Substitutions in a minibinder against a STAS domain protein

The target is a STAS domain-containing protein from Micromonosporaceae.

Target sequence: MSAVQVEVTGELDLATAPALLEQVRTTLAGRPDAIVLDLTGVTFCDSSGINALVDAHTLAGAGGTTLRVTNPQRITRRALEITGVLPLLTGA

Starting binder: SPNALARIDKNAPREELIERLRQFYFDALKRFAKTDEELDDYIYLLKRATLSRFRGRGDADEVVERVSDELEALFRRRLAAQ

Predicted structure:
């Protein structure tokens, strides 16, 4: 099993969503079994950021790669909970 | 849910908007806000989402503050009664 850890930092919003998706696309070029996005450094995540995480999960899954997130800060985790995507993104 | 907020007409009359936002907040808080800390966090997130959704309305700030204050007070009392 090959898993790639990707550190994500700063804000996840409309302005940064394209960069996140490009980073995931670049990582997928290696055809890993899994991508783990470490959200420790993510300090802000709005609806555009959440949509970008879901889009990344879908993009990875289309090629057979499991994408998961880890270590969301408290408020980011709650944003993922209230929108219903936390189980999808954590594999629960 | 994201779909519930997106279905509220941005141009709804003020009183209709208040009623729809009241229901939206109530449903989310009933489901998720089981502690005072959770209530604080979810009120913050709901205010942020609804202010963003209705940006451009002249009454957006007033309507969102009114609904968020009302629902926070309601759920604060419910939690205190446990």
């Amino acid at each position: 099993m090959s898993a790639v850890q990707v550190e994500v930092t700063g804000e996840l919003d409309l302005a940064t969503a394209p960069a996140l998706l490009e980073q995931v696309r670049t990582t997928l070029a290696g055809r890993p079994d899994a991508i783990v996005l470490d959200l420790t450094g993510v300090t802000f995540c709005d609806s555009s950021g959440i949509n970008a995480l879901v889009d990344a999960h879908t993009l990875a899954g289309a090629g057979g790669t499991t994408l998961r997130v880890t270590n969301p800060q408290r408020i980011t985790r709650r944003a993922l909970e209230i929108t219903g995507v936390l189980p999808l993104l954590t594999g629960a | 849910s994201p779909n519930a907020l997106a279905r509220i007409d941005k141009n709804a009359p003020r009183e209709e908007l208040i009623e729809r936002l009241r229901q939206f907040y109530f449903d989310a808080l009933k489901r998720f806000a089981k502690t005072d800390e959770e209530l604080d966090d979810y009120i913050y997130l709901l205010k942020r989402a609804t202010l963003s959704r209705f940006r451009g309305r002249g009454d957006a700030d007033e309507v969102v503050e009114r609904v968020s204050d009302e629902l926070e007070a309601l759920f604060r009392r419910r939690l205190a009664a446990q």

All structures and binding effects here are computed, and would need experiments to confirm them.

The first step changes the starting binder, our initial reference: F to L at position 32, E to Q at 38 and R to Y at 48. On the target, F32 touches E81 and I82, E38 forms a salt bridge with R78, and R48 meets F44, D46 and the C45 backbone. Predicted affinity decreases sharply. No reliable pose emerges, and the substitutions share the blame.

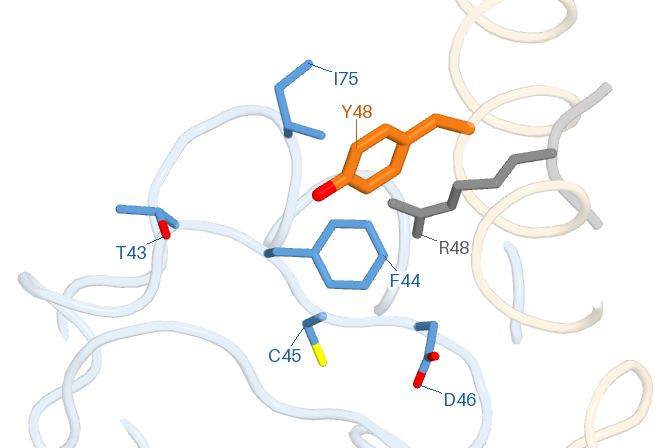
R to Y at 48 near target T43, F44, C45, D46 and I75, with old side chains gray, new ones orange and target residues blue. Here and below, any dashes link polar atoms that lie close in one sampled model; the text follows the consensus of the predictions, so the two can differ.

Next come E to K at position 37, Y to F at 42 and L to P at 45. E37 pairs with the target's R74 and R78, Y42 hydrogen-bonds to its E81, and L45 lies against its I75, R78 and A79. The variant ranks far lower, without a dependable pose. Charge reversal, a missing hydroxyl or proline within a helix could each be responsible.

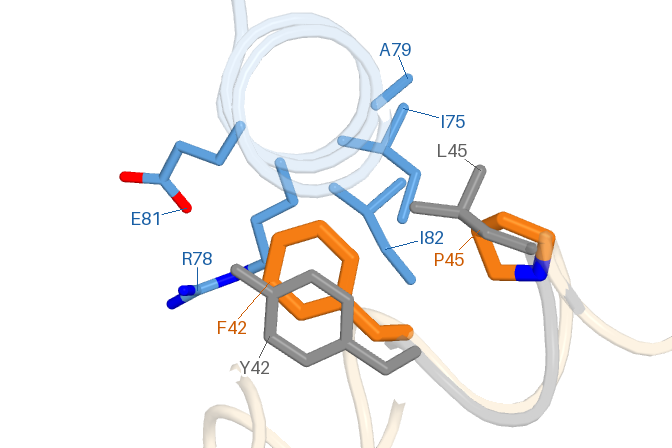
Y to F at 42 and L to P at 45, overlaid on the earlier pose beside target I75, R78, A79, E81 and I82.

Step 3 combines P to Q at position 2, E to D at 38 and Y to Q at 42. The old residues touch target T83, R78, and R78, E81 and I82, respectively. The modelled interaction gets much weaker and its geometry becomes uncertain. Losing the aromatic ring is one possible cause.

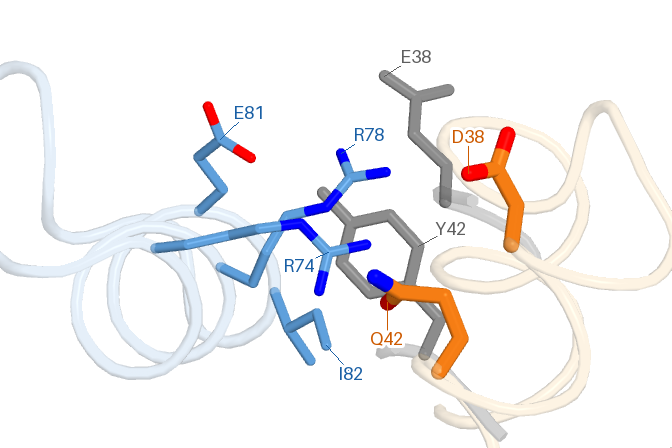
Y to Q at 42 and E to D at 38, with target R74, R78, E81 and I82.

Step 4 is A to S at position 28, where the first helix grazes target I82. This ranks lower. Serine makes no lasting contact, and binder R48 loses its packing against target D46. A hydroxyl probably suits the nonpolar isoleucine less than a methyl does.

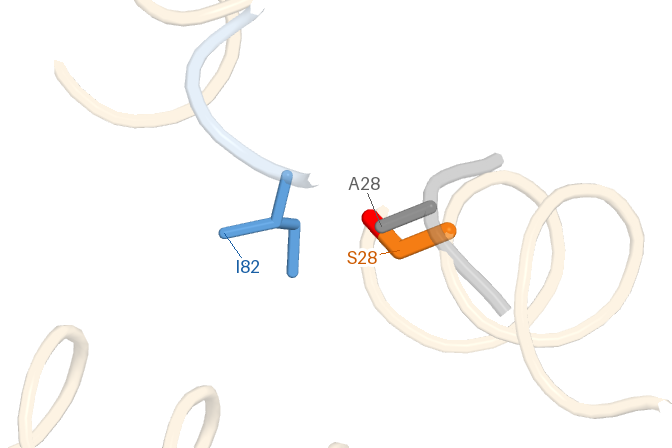
A to S at 28 beside target I82.

Step 5 makes F to M at position 32, D to R at 41 and R to I at 48. F32 and R48 sit as in the first step, while D41 forms salt bridges with target R74 and R78. Predicted affinity decreases steeply, with no clear pose. Placing arginine against arginines may contribute.

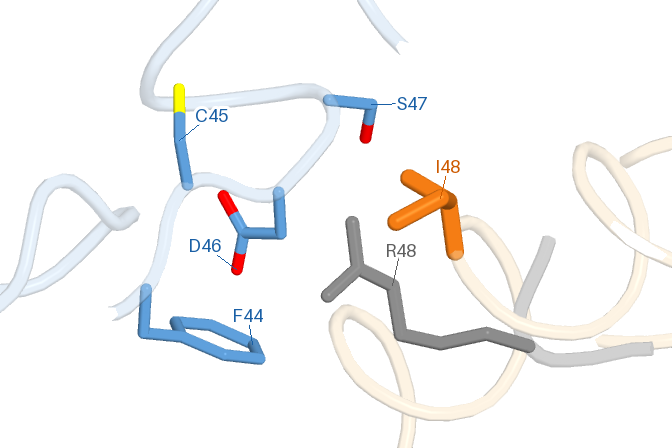
R to I at 48 with target F44, C45, D46 and S47.

Step 6 brings P to Y at position 2, A to L at 49 and T to S at 50. Only P2 has a steady contact, with target T83. The modelled interaction gets stronger, and this becomes the reference. L49 now reaches target D46, I50, A79 and I82, while Y2 and S50 make no stable contact. The pose shifts, so binder N3 engages target I50, N51 and T83 as binder E37 loses its salt bridges. Leucine filling a largely hydrophobic space is the likeliest explanation, though it is not isolated here.

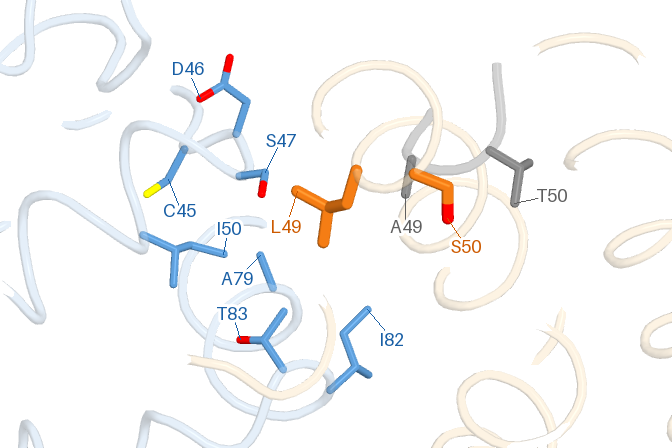
A to L at 49 and T to S at 50, with target C45, D46, S47, I50, A79, I82 and T83.

Step 7 is L to K at position 5, a loop residue that brushes target S47 and T83. It ranks far lower, with no trustworthy pose. Such light contacts hardly explain this, so perhaps leucine helps position the loop.

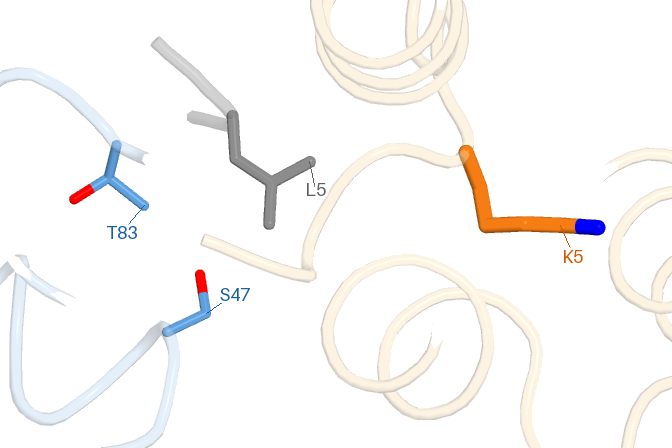
L to K at 5, overlaid on the earlier pose near target S47 and T83.

Step 8 introduces L to K at position 45, R to Q at 48 and R to Q at 55. On the target, L45 covers I75, R78 and A79, R48 rests on F44, and R55 skims L14 and D46. The modelled interaction gets far weaker and no pose is convincing. Burying lysine beside target R78 could be costly, as could removing either arginine.

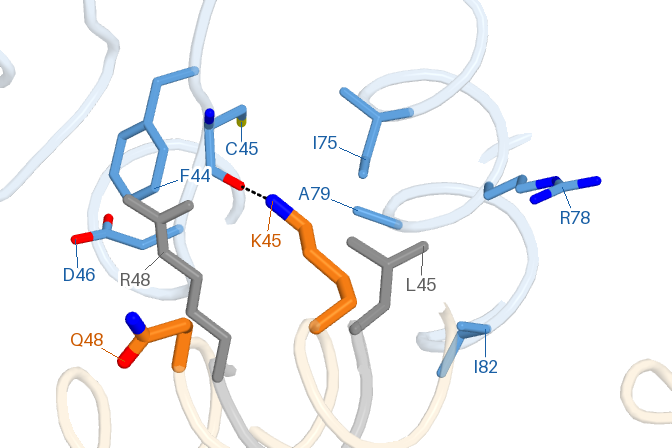
L to K at 45 and R to Q at 48, with target F44, C45, D46, I75, R78, A79 and I82.

Step 9 tests R to L at position 48 alone, replacing the side chain lying on target F44. Predicted affinity decreases greatly, leaving the pose unresolved. Arginine's length and charge may suit an aromatic ring next to the acidic target D46, which would also fit the results with tyrosine, isoleucine and glutamine.

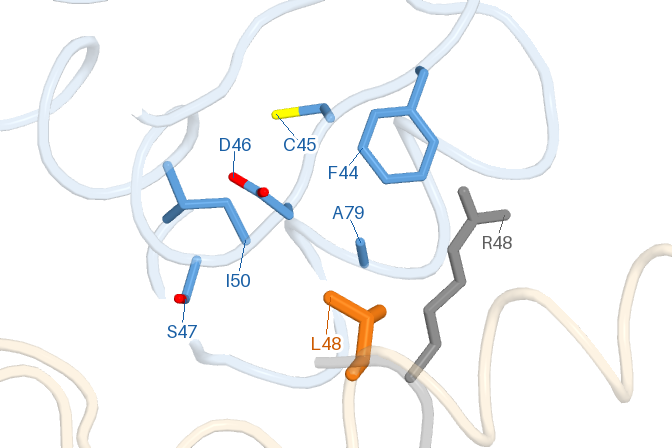
R to L at 48 with target F44, C45, D46, S47, I50 and A79.

In step 10 the substitutions are D to W at position 41, Y to E at 42 and S to T at 52. D41 pairs with target R74 and R78, while Y42 hydrogen-bonds to target R78 and E81, and S52 to target D46. The design ranks much lower and cannot be placed reliably. Removing one acid from the arginines while adding another near E81 may both hurt.

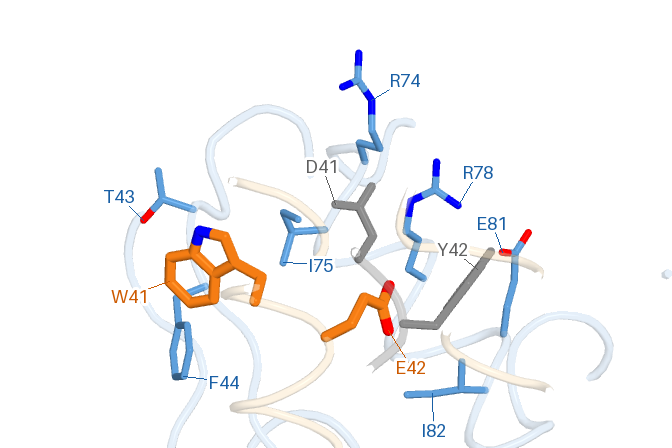
Y to E at 42 and D to W at 41, with target T43, F44, R74, I75, R78, E81 and I82.

Step 11 is just D to N at position 41, the partner of target R74 and R78. The modelled interaction gets much weaker. Asparagine holds no steady contact, the pose moves, and binder N3, A4 and Y44 lose packing. Since the shape barely changes, the negative charge is probably what matters.

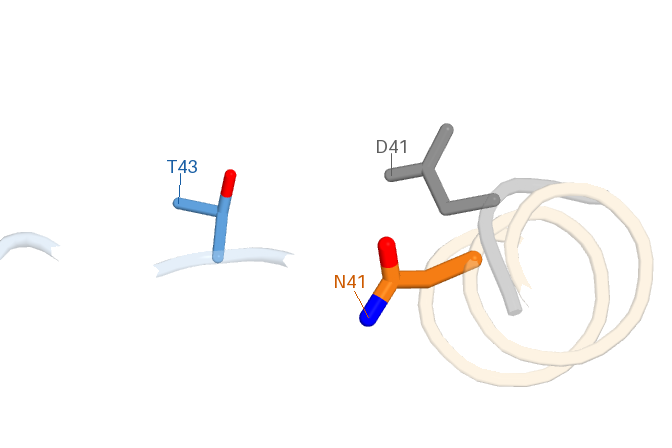
D to N at 41 near target T43, with the old binder overlaid on the new pose.

Step 12 makes F to I at position 24, A to V at 28 and Y to H at 42. All of the old residues touch target I82. Predicted affinity decreases heavily, and no firm pose remains. The fit around I82 may be sensitive to shape, but no single cause can be picked out.

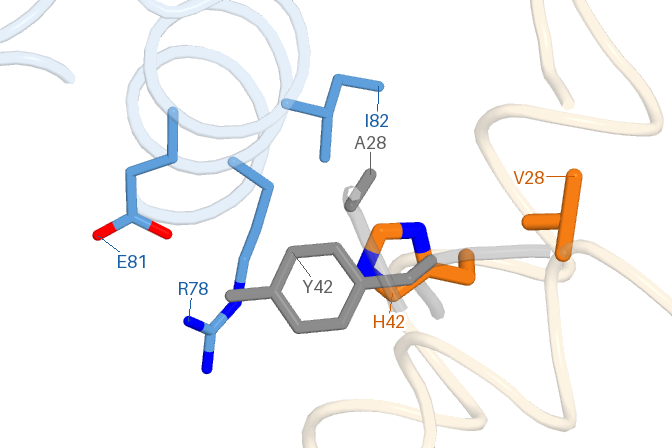
Y to H at 42 and A to V at 28, with target R78, E81 and I82.

Step 13 is L to T at position 49, which nestles among target D46, I50, A79 and I82. This ranks far lower, with an uncertain pose. Threonine is shorter and more polar, so it likely leaves this space poorly filled, supporting leucine's role in step 6.

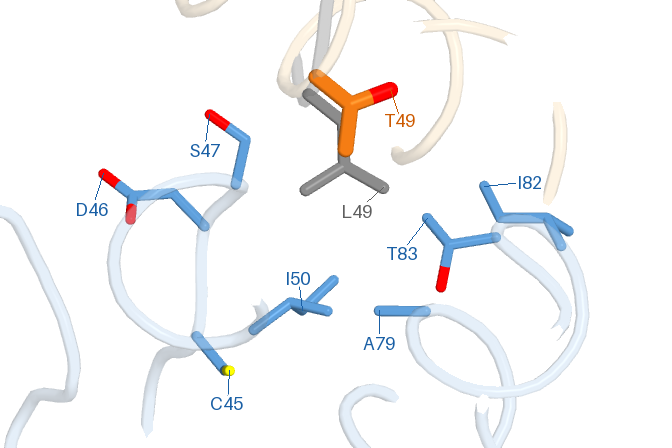
L to T at 49 with target C45, D46, S47, I50, A79, I82 and T83.

Step 14 combines L to H at position 5, F to Y at 32 and D to Q at 41. Their original target partners are S47 and T83, E81 and I82, and R74 and R78, respectively. The modelled interaction gets far weaker. Y32 keeps its contacts, and H5 and Q41 hydrogen-bond to target S47 and R78, but the salt bridges vanish, as does the bond from binder Y42 to target E81. Neutral hydrogen bonds apparently cannot make up for these losses.

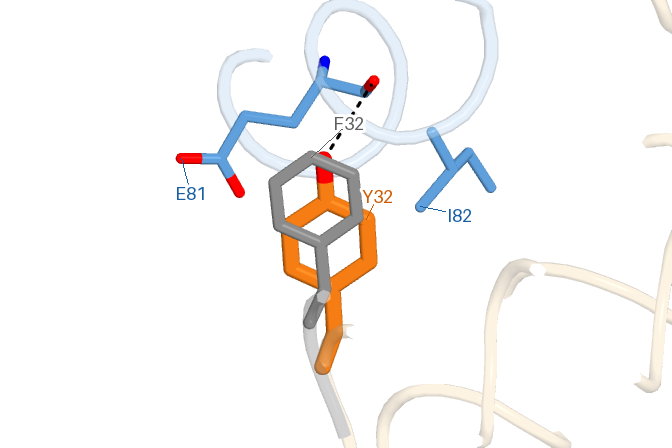
F to Y at 32 beside target E81 and I82.

Step 15 is L to V at position 45, facing target I75, R78 and A79. Predicted affinity increases, making this the new reference. Valine keeps those contacts and adds target I82. Binder D41 regains target I75, and binder L49 and S52 hydrogen-bond to target S47, although N3 and A4 lose some packing. A smaller hydrophobic side chain may let the helix settle closer, without proline's distortion or lysine's charge.

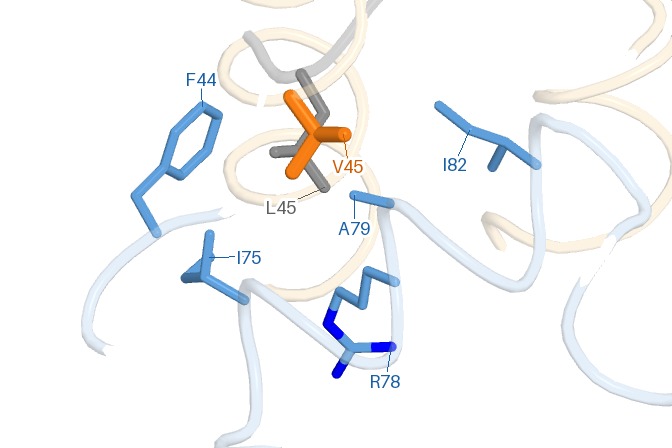
L to V at 45 with target F44, I75, R78, A79 and I82.

Step 16 is L to M at position 71, in the third helix, with no steady target contact. The ranking is essentially unchanged, so the reference stays. Methionine also sits clear of the target, and contacts at binder N3 and S52 shuffle to no net effect.

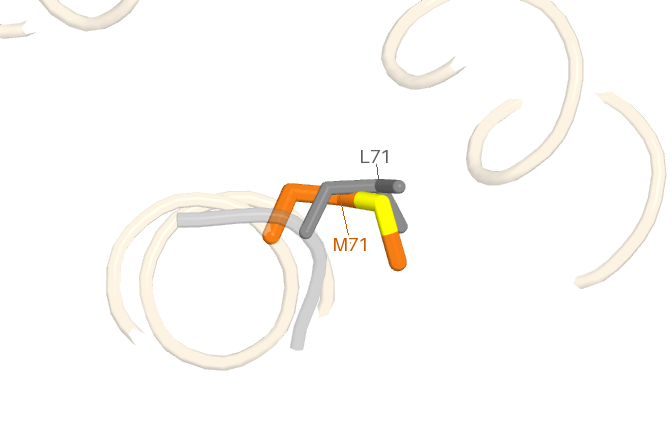
L to M at 71, with no target residue close enough to show.

Step 17 makes Y to N at position 2, K to R at 34 and L to I at 46. Y2 grazes target T83, G84 and V85, K34 has no regular partner, and L46 touches target I82. Predicted affinity holds about level, and the substitutions are not kept. I46 preserves its contact, N2 touches only lightly and R34 stays free, suggesting some tolerance at these positions.

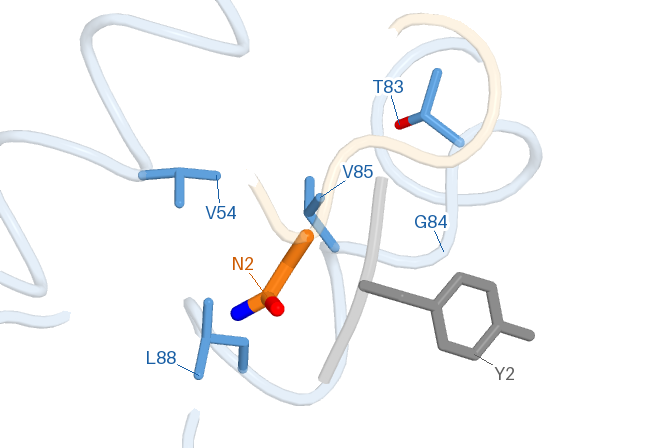
Y to N at 2 with target V54, T83, G84, V85 and L88.

Step 18 brings R to Q at position 53, A to I at 60 and R to E at 77. R53 just reaches target S47, while the others, in the third helix, have no steady target contact. The variant ranks higher and becomes the reference. Q53 packs against and hydrogen-bonds to target S47, and binder N3 regains target I50 and T83, though binder L49 and S52 each lose a hydrogen bond. Glutamine may suit the small polar serine, but indirect effects of the other substitutions cannot be excluded.

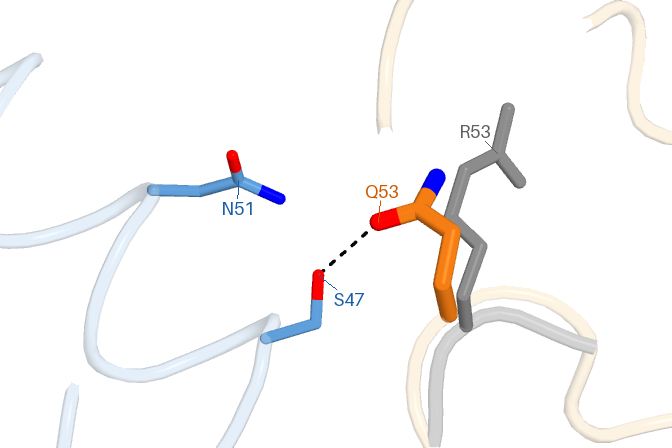
R to Q at 53 with target S47 and N51.

That design is the overall best. It carries the substitutions from steps 6, 15 and 18, has a confidently modelled interface and ranks far higher than the start.

Final binder: SYNALARIDKNAPREELIERLRQFYFDALKRFAKTDEELDDYIYVLKRLSLSQFRGRGDIDEVVERVSDELEALFRERLAAQ

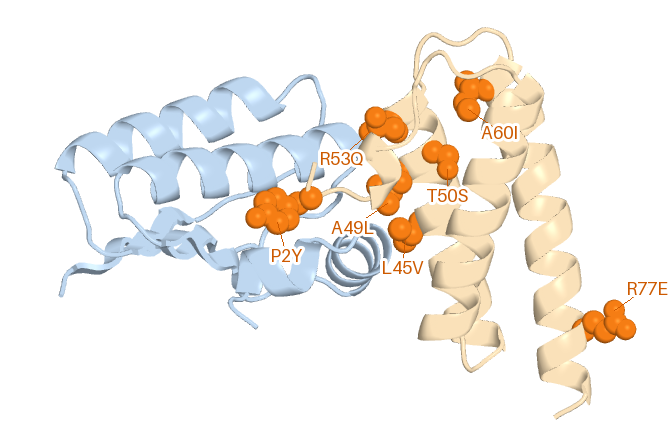
The final complex, with the target pale blue, the binder pale orange and side chains that differ from the start as orange spheres.

The predictions favor a binder whose second helix lays hydrophobic side chains over target I50, I75, A79 and I82, with compact valine at 45 and the longer leucine at 49. Binder F24, A28, F32, Y42 and L46 complete the cover around I82. At the edges, they favor aspartate at 41 for target R74 and R78, and arginine at 48 against target F44. Binder Y42, N3, S52 and Q53 supply hydrogen bonds to target R78, E81, S47 and N51, and binder R55 pairs with target D46, though none of these is tested alone.

The clearest things to avoid, by these predictions, are neutralizing binder D41, swapping R48 for leucine, putting lysine at 5, and placing small polar residues at 28 or 49.